# Nanobody substitutions against a phage gp6-like head-tail connector protein

Target, a phage gp6-like head-tail connector protein: MVVTLKEAKQYLRVDSSDEDESIVQFMCTAECLILDVSRRSAEELEAYEDIVRTAELYAIAYLYEHREEANHRAMTETLKYLLFSVRKEAF

Starting binder, a 125-residue nanobody: EVQLLESGGGEVQPGGSLRLSCAASGFIDRNDFMSWYRQAPGKQREWVSTIRARGKTYYAESVKGRFTISRDNAKNTLYLQMSSLRAEDTAVYYCAKLEKPPGGGPLFPDPKIYWGQGTLVTVKP

Predicted structure:
Amino acid sequence: MVVTLKEAKQYLRVDSSDEDESIVQFMCTAECLILDVSRRSAEELEAYEDIVRTAELYAIAYLYEHREEANHRAMTETLKYLLFSVRKEAF
Amino acid sequence: EVQLLESGGGEVQPGGSLRLSCAASGFIDRNDFMSWYRQAPGKQREWVSTIRARGKTYYAESVKGRFTISRDNAKNTLYLQMSSLRAEDTAVYYCAKLEKPPGGGPLFPDPKIYWGQGTLVTVKP
């Protein structure tokens, strides 16, 4: 994926390293979700850098603000809209 | 199910180096994430480093520049190369594997985390 830890922290307006573990976990989770929603490999997604960056930052910020929620369906539906143009059809 | 076994710990002088290994039994998906954690006596477990399946690495600020995480997918093995060791690096080191949920769905249910049993690293004062 294209978002760096520095980039994610700047987007979240986090200045310290105290939450680096959590933010890295959110970054990894966002990557998993983007791979699942787009139905593409990480290699294929390299051609869609701008859209992937937007989706990645959205998911990271969502998880950061909603980390105690059990269900993130709203996030997943938004990711489907953001990734619509890059999504690989199943059939 | 994955089982994780750490090795390579031991005693070392300040400024010294060690390489830790974590052998995995069972399947490791190339999209899984693997991490190192450590727990010093009387302290909470703290994150050390994470490697993504594609090789991108992340480090806690306290170890950045001194530790290098890597993996050998053919051997199902995670490594932590530690250098410039300091007394505050003394801890039991654990490897961990984060697996995405079955079926490739959203975060729900939460990703499963597998832990090793740990290997002790002692940096003499």

The site is mostly helical, running from target Asp20 to Asp36. Target Val24, Met27, Cys28, Cys32 and Leu33 offer a nonpolar surface among the acids Asp20, Glu21, Glu31 and Asp36, with the N-terminus and the Ala70 to His72 loop nearby. All structures and binding outcomes here are predictions from modelled complexes, not measurements.

Numbering is sequential along each chain and follows no antibody scheme. Substituted residues always belong to the binder, and their contact partners to the target. Each trial starts from the baseline, the best design so far.

## CDR2 and the edges of the site

Trial 1 puts glycine in place of both Arg54, which grazes target Glu31 and Ala42, and Leu107, which rests on target Thr29 and Leu33. This form of the binder is predicted to grip the target about as tightly, and the baseline stays. In a shifted pose, Gly54 has no lasting contact and Gly107 brushes target Ala70, Asn71 and His72. Neither original side chain seems essential at this stage.

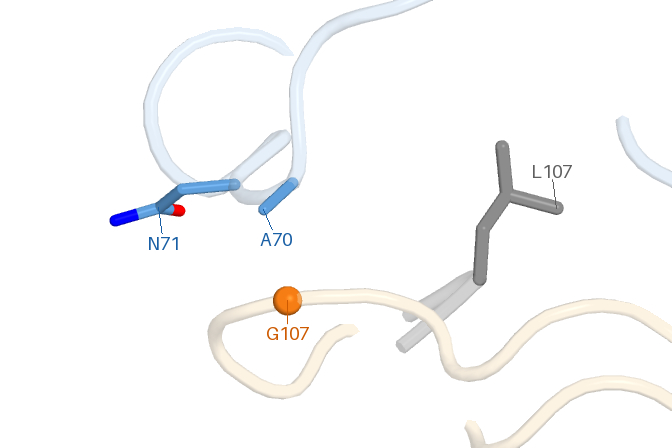
Glycine (orange) in place of Leu107 (gray), with target Ala70 and Asn71 (blue) and the old binder laid onto the new pose. Only one of the repeated predictions is pictured each time, with dashes for its possible hydrogen bonds; the text counts only contacts that most of the models share.

Trial 2 puts serine in place of Thr50, which lies against target Val24, and glutamine in place of Arg54, at the fringe of target Glu31 and Ala42. The variant loses predicted affinity and is dropped. No reliable pose emerges. Since position 54 has just tolerated glycine, the missing threonine methyl beside Val24 is the likelier cause.

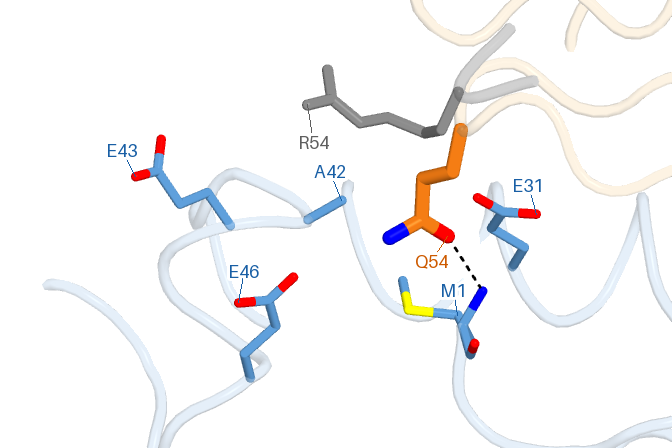
Glutamine in place of Arg54, with target Met1, Glu31, Ala42, Glu43 and Glu46.

Trial 3 puts aspartate in place of Lys56, which only skims target Met1 and Val3. Under this substitution, modelled binding is better, and Asp56 enters the baseline. Asp56 itself just grazes target Thr4, but the pose moves: binder Phe33 gains target Val24 and Met27, and binder Arg52 hydrogen-bonds to the target Val3 backbone. Reversing the charge may help a strongly basic CDR2 settle near the target's N-terminus.

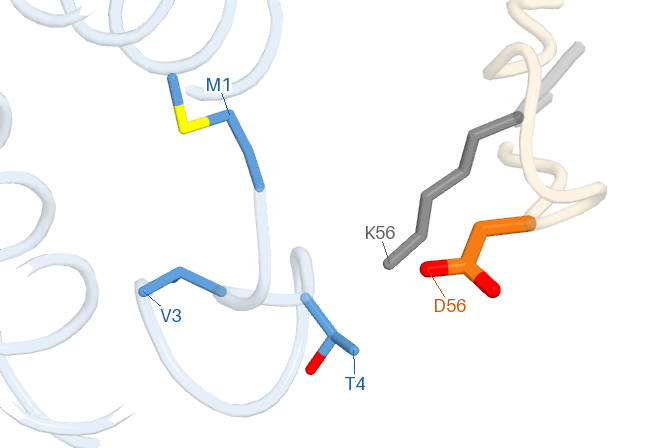
Aspartate in place of Lys56, with target Met1, Val3 and Thr4.

## The loops facing target Glu31 and Asp36

Trial 4 puts serine in place of both Arg30 and Tyr59, and arginine in place of Lys100. Arg30 and Tyr59 lightly touch target Leu35 and Asp20 respectively, while Lys100 lies against target Asp36 in a salt bridge. Versus the baseline, the variant is predicted to bind about equally well, and it is not kept. Arg100 preserves the salt bridge, neither serine holds a contact, and a shift brings binder Pro101 onto target Cys32. The conserved charge probably explains the small effect.

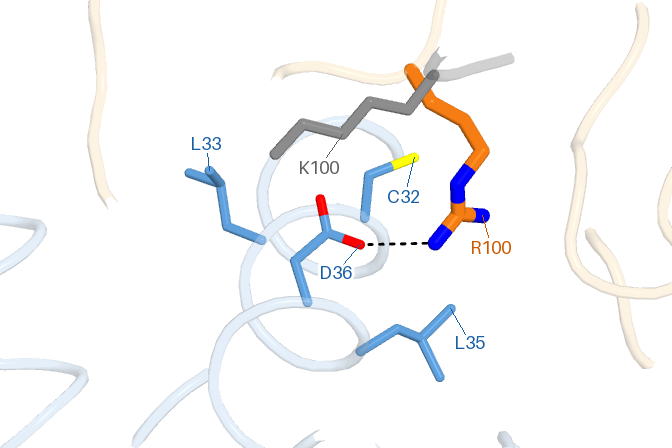
Arginine in place of Lys100, with target Cys32, Leu33, Leu35 and Asp36.

Trial 5 puts serine in place of both Arg52 and Asp110. Arg52 bonds to the target Val3 backbone and pairs with target Glu56, while Asp110 brushes target Thr29 and His72. For predicted binding, the pair is beneficial, and both carry forward. The binder repositions, with Ser52 hydrogen-bonding to target Glu31 and Ser110 free of steady contact. Binder Arg54 settles against Glu31, and binder Asp56 bonds to the target Met1 backbone, though near Glu31's like charge. Binder Phe33 leaves target Val24 and Met27, and binder Leu98 leaves target Cys28. A shorter residue at 52 may let CDR2 close around Glu31, but its share is not isolated.

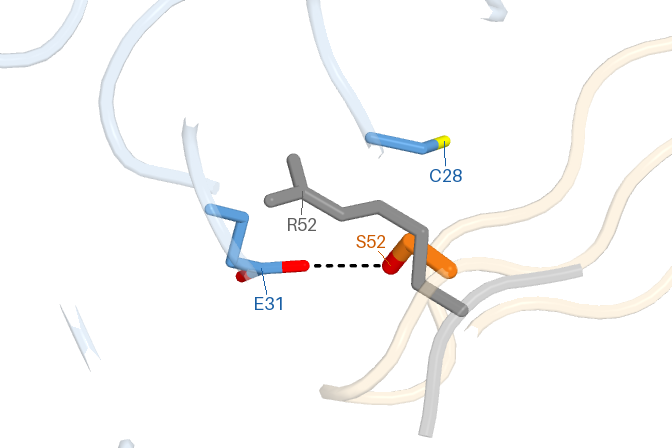
Serine in place of Arg52, with target Cys28 and Glu31 and the old binder laid onto the new pose.

Trial 6 puts phenylalanine in place of Lys100, the salt-bridge partner of target Asp36, and glycine in place of Pro109, which grazes target Ala70. This form is computed to grip more tightly and becomes the baseline. Phe100 lies across target Thr29 and Leu33, while Gly109 still only grazes Ala70. Covering nonpolar surface plausibly outweighs an exposed salt bridge, though a more flexible loop could also contribute.

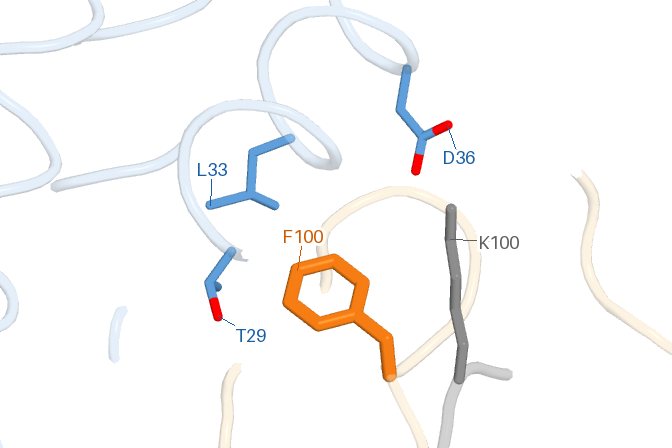
Phenylalanine in place of Lys100, with target Thr29, Leu33 and Asp36.

Trial 7 puts aspartate in place of Phe33, which covers target Gln25 and Cys28, and tryptophan in place of Ser52, which bonds to target Glu31. The variant loses a great deal of predicted affinity and is discarded. Its pose is uncertain. A charge against nonpolar surface and a bulky ring beside Glu31 could each be responsible.

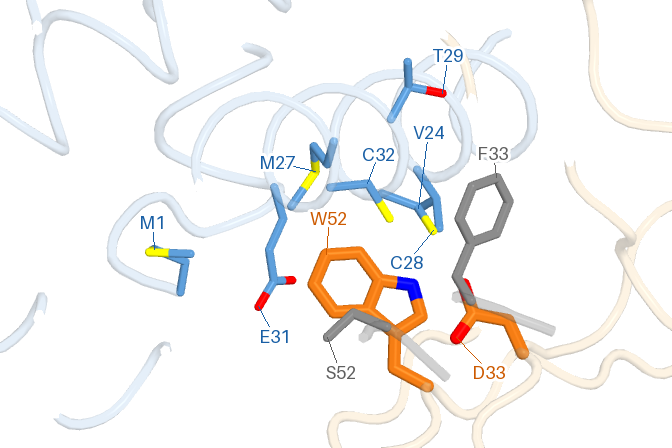
Tryptophan in place of Ser52 and aspartate in place of Phe33, with target residues including Cys28, Glu31 and Cys32.

Trial 8 puts lysine in place of Arg54 and serine in place of Leu107. Arg54 now lies along target Met1, Glu31 and Ala42, with salt bridges to Glu31 and Glu46, and Leu107 rests on target His72. Under these substitutions, modelled binding is essentially unaffected, so the baseline stands. Lys54 retains the Ala42 contact and a hydrogen bond from its own backbone to Glu31, and Ser107 skims target Ala70. The salt bridges therefore appear dispensable.

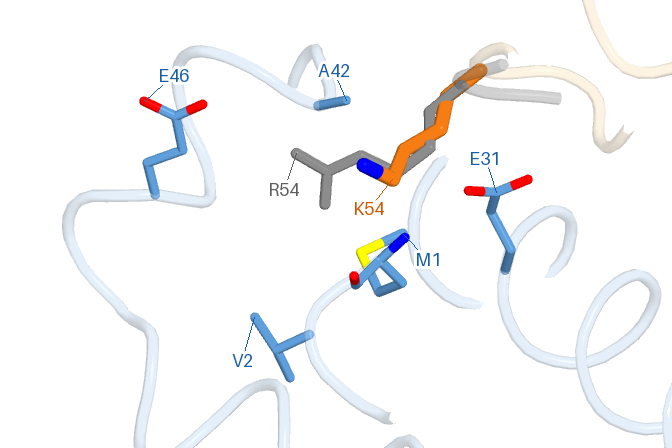
Lysine in place of Arg54, with target Met1, Val2, Glu31, Ala42 and Glu46.

## The helix face and its flanks

Trial 9 puts tryptophan in place of Phe33, threonine in place of Arg54 and glutamate in place of Tyr58. Phe33 meets target Gln25 and Cys28, Arg54 pairs with target Glu31 and Glu46, and Tyr58 spans target Leu5, Val24 and Met27. Versus the baseline, the variant is predicted to bind far worse and is dropped. It cannot be placed reliably. A carboxylate on Tyr58's hydrophobic patch is one plausible cause, and crowding at 33 another.

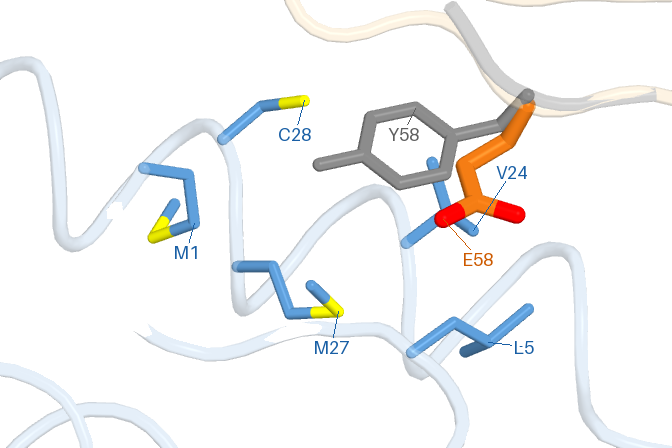
Glutamate in place of Tyr58, laid onto the earlier design's pose, with target Met1, Leu5, Val24, Met27 and Cys28.

Trial 10 puts valine in place of Phe33 and leucine in place of Tyr58, whose rings cover those same patches. For predicted binding, the pair is detrimental, and neither is kept. Val33 reaches only target Cys28, and Leu58 only target Val24. Hydrophobicity alone seems insufficient when the side chains cover less surface.

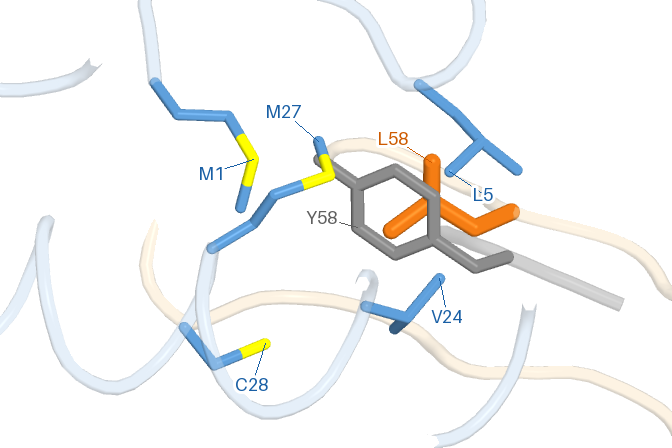
Leucine in place of Tyr58, with target Met1, Leu5, Val24, Met27 and Cys28.

Trial 11 puts tyrosine in place of both Arg30 and Arg54, and isoleucine in place of Phe100. Arg30 now pairs with target Asp36, Arg54 with target Glu31 and Glu46, and Phe100 covers target Thr29 and Leu33. This form is expected to grip far less tightly and is set aside. With no dependable pose, the cause stays open: rings may fit poorly among the acids, or isoleucine may cover too little.

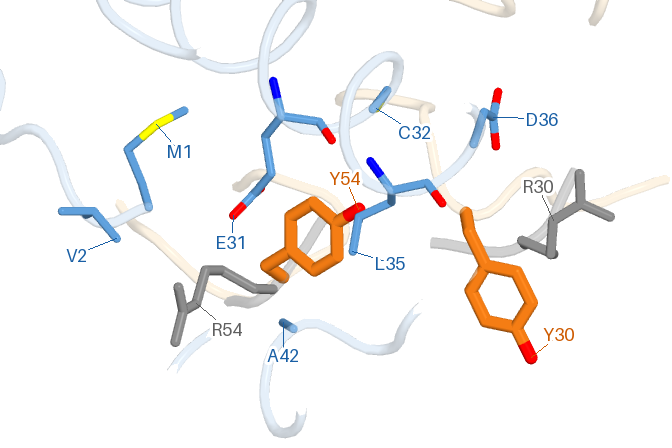
Tyrosine in place of Arg54 and Arg30, laid onto the earlier design's pose, with target residues including Glu31, Leu35, Asp36 and Ala42.

Trial 12 puts serine in place of Arg54, aspartate in place of Pro102 and phenylalanine in place of Ile113. Only Arg54 has steady partners, target Met1, Glu31, Ala42 and Glu46. The variant gains predicted affinity, and all three substitutions join the baseline. Ser54 keeps the backbone bond to Glu31, and its hydroxyl bonds to Glu31 and the Met1 backbone. Asp102 has no steady partner, and Phe113 brushes target Gln25. Binder Phe33 trades target Gln25 for Cys32, while binder Pro106 and Leu107 gain target Leu33 and Thr76 respectively. Short hydrogen bonds may seat CDR2 better than arginine's long reach does, although the CDR3 substitutions may share the credit.

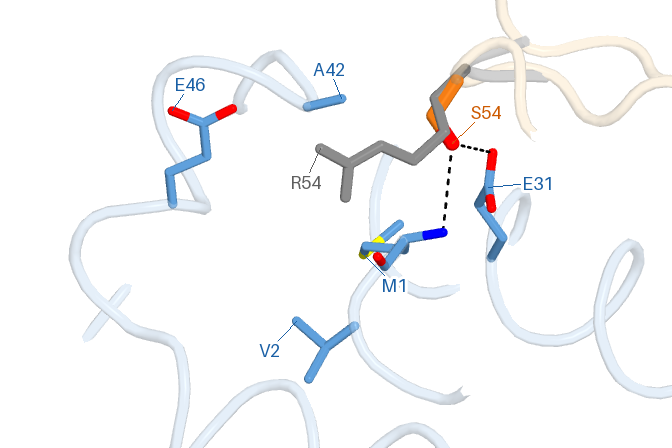
Serine in place of Arg54, with target Met1, Val2, Glu31, Ala42 and Glu46.

## Around target Val24 and Cys28

Trial 13 puts asparagine in place of Ser52, bonded to target Glu31, and phenylalanine in place of Tyr58, over target Leu5, Val24 and Met27. Under these substitutions, modelled binding is far worse, and the baseline holds. Both new residues keep the old partners, but the pose shifts and a backbone hydrogen bond that binder Gly109 has formed with target Ala70 disappears. The local contacts do not explain so large a loss.

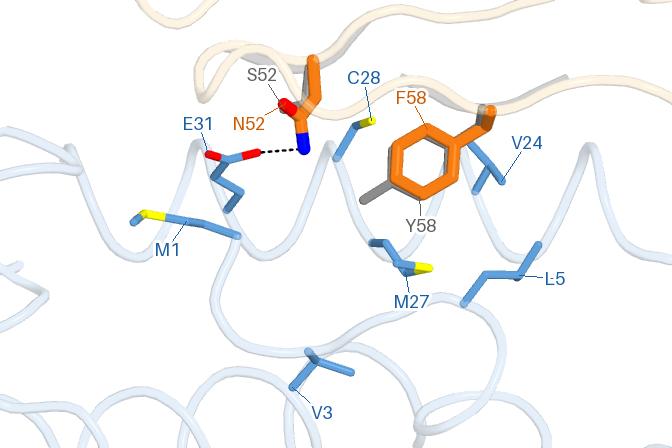
Phenylalanine in place of Tyr58 and asparagine in place of Ser52, with target residues including Leu5, Val24, Met27 and Glu31.

Trial 14 puts tryptophan in place of Thr50, which sits against target Val24, and serine in place of Pro111, which has no stable contact. Versus the baseline, the variant is computed to bind much worse and is rejected. No clear pose forms. Tryptophan probably overfills the space beside Val24, though losing the proline could also loosen CDR3.

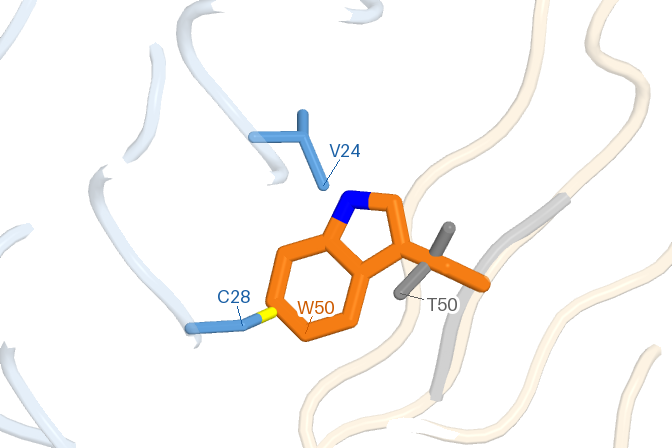
Tryptophan in place of Thr50, laid onto the earlier design's pose, with target Val24 and Cys28.

Trial 15 puts methionine in place of Tyr58, on target Leu5, Val24 and Met27, and threonine in place of the unengaged Pro111. For predicted binding, the pair is strongly detrimental and is not kept. The pose is unresolved. A flexible chain may replace tyrosine poorly, but Pro111 changes in both this trial and the previous one, so it may matter too.

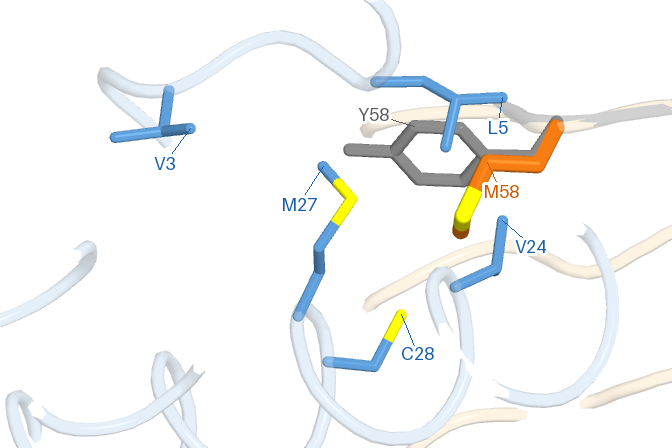
Methionine in place of Tyr58, laid onto the earlier design's pose, with target Val3, Leu5, Val24, Met27 and Cys28.

Trial 16 puts leucine in place of Phe33, which covers target Cys28 and Cys32, and alanine in place of Leu107, which leans on target Thr76 and bonds backbone to backbone with target His72. This form is predicted to grip far less tightly and is dropped. It yields no trustworthy pose. Earlier baselines tolerate small residues at 107, which points toward the lost ring, although Leu107's newer Thr76 contact may also count.

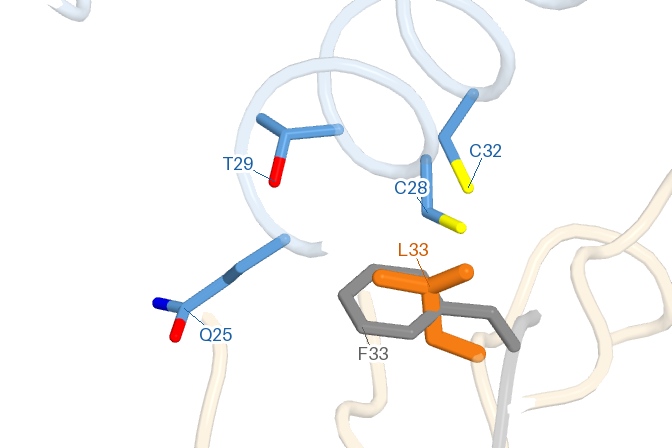
Leucine in place of Phe33, laid onto the earlier design's pose, with target Gln25, Cys28, Thr29 and Cys32.

Trial 17 puts lysine in place of Ser54, isoleucine in place of Tyr58 and asparagine in place of Leu98. Ser54 bonds to target Met1 and Glu31, Tyr58 spans target Leu5, Val24 and Met27, and Leu98 meets target Gln25. The variant loses much of its predicted affinity and is discarded. Lys54 keeps the backbone bond to Glu31 and reaches target Ala42, but lacks the hydroxyl's bonds. Ile58 retains only Val24, Asn98 disengages, and binder Phe33 loses target Cys32. Binder Asn31, Tyr37 and Asp56 gain contacts with target Cys32, Gln25 and Met1 respectively, and binder Glu61 escapes the like charge of target Asp20. These gains apparently cannot offset the thinner coverage of the helix.

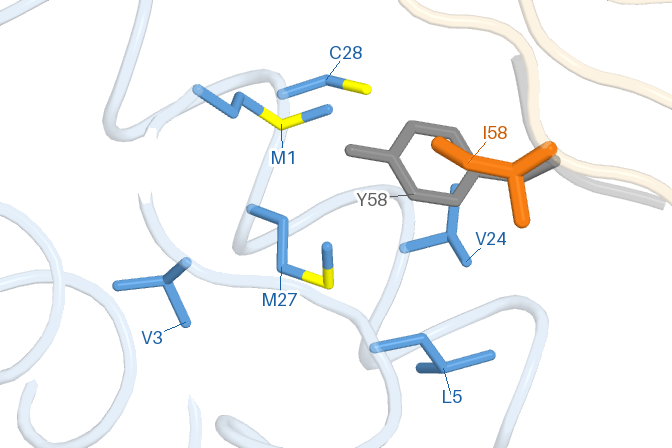
Isoleucine in place of Tyr58, with target residues including Leu5, Val24 and Met27.

## The whole interface

The best design comes from trial 12 and is predicted to bind far better than the start, with a confidently modelled interface. It carries Ser52, Ser54, Asp56, Phe100, Asp102, Gly109, Ser110 and Phe113.

Final binder: EVQLLESGGGEVQPGGSLRLSCAASGFIDRNDFMSWYRQAPGKQREWVSTISASGDTYYAESVKGRFTISRDNAKNTLYLQMSSLRAEDTAVYYCAKLEFPDGGGPLFGSPKFYWGQGTLVTVKP

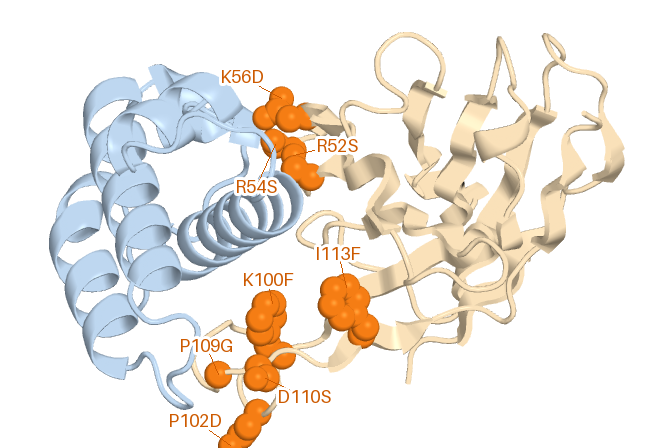
The whole final complex, with the target pale blue, the binder pale orange and side chains that differ from the start as orange spheres.

The predictions favor aromatic cover along the target helix: binder Tyr58 over target Leu5, Val24 and Met27, binder Phe33 over target Cys28 and Cys32, and binder Phe100 on target Thr29, with binder Pro106 beside it reaching target Leu33. The binder's compact Thr50 meets target Val24. Its Tyr37 and Trp47, never varied, engage the region around target Glu21.

Around target Glu31 and Met1, the predictions favor short hydrogen-bonding side chains, namely binder Ser52, Ser54 and Asp56, of which only Asp56 is tested alone. At the target's Ala70 to His72 loop, binder Leu107 and Gly109 attach through their backbones.

The predictions give little reason to preserve salt bridges at binder positions 52, 54 or 100 merely because the site is acidic. They argue against bulk at 50 or 52 and against replacing Phe33 or Tyr58, even with similar residues, though each of these cautions rests on substitutions made in combination.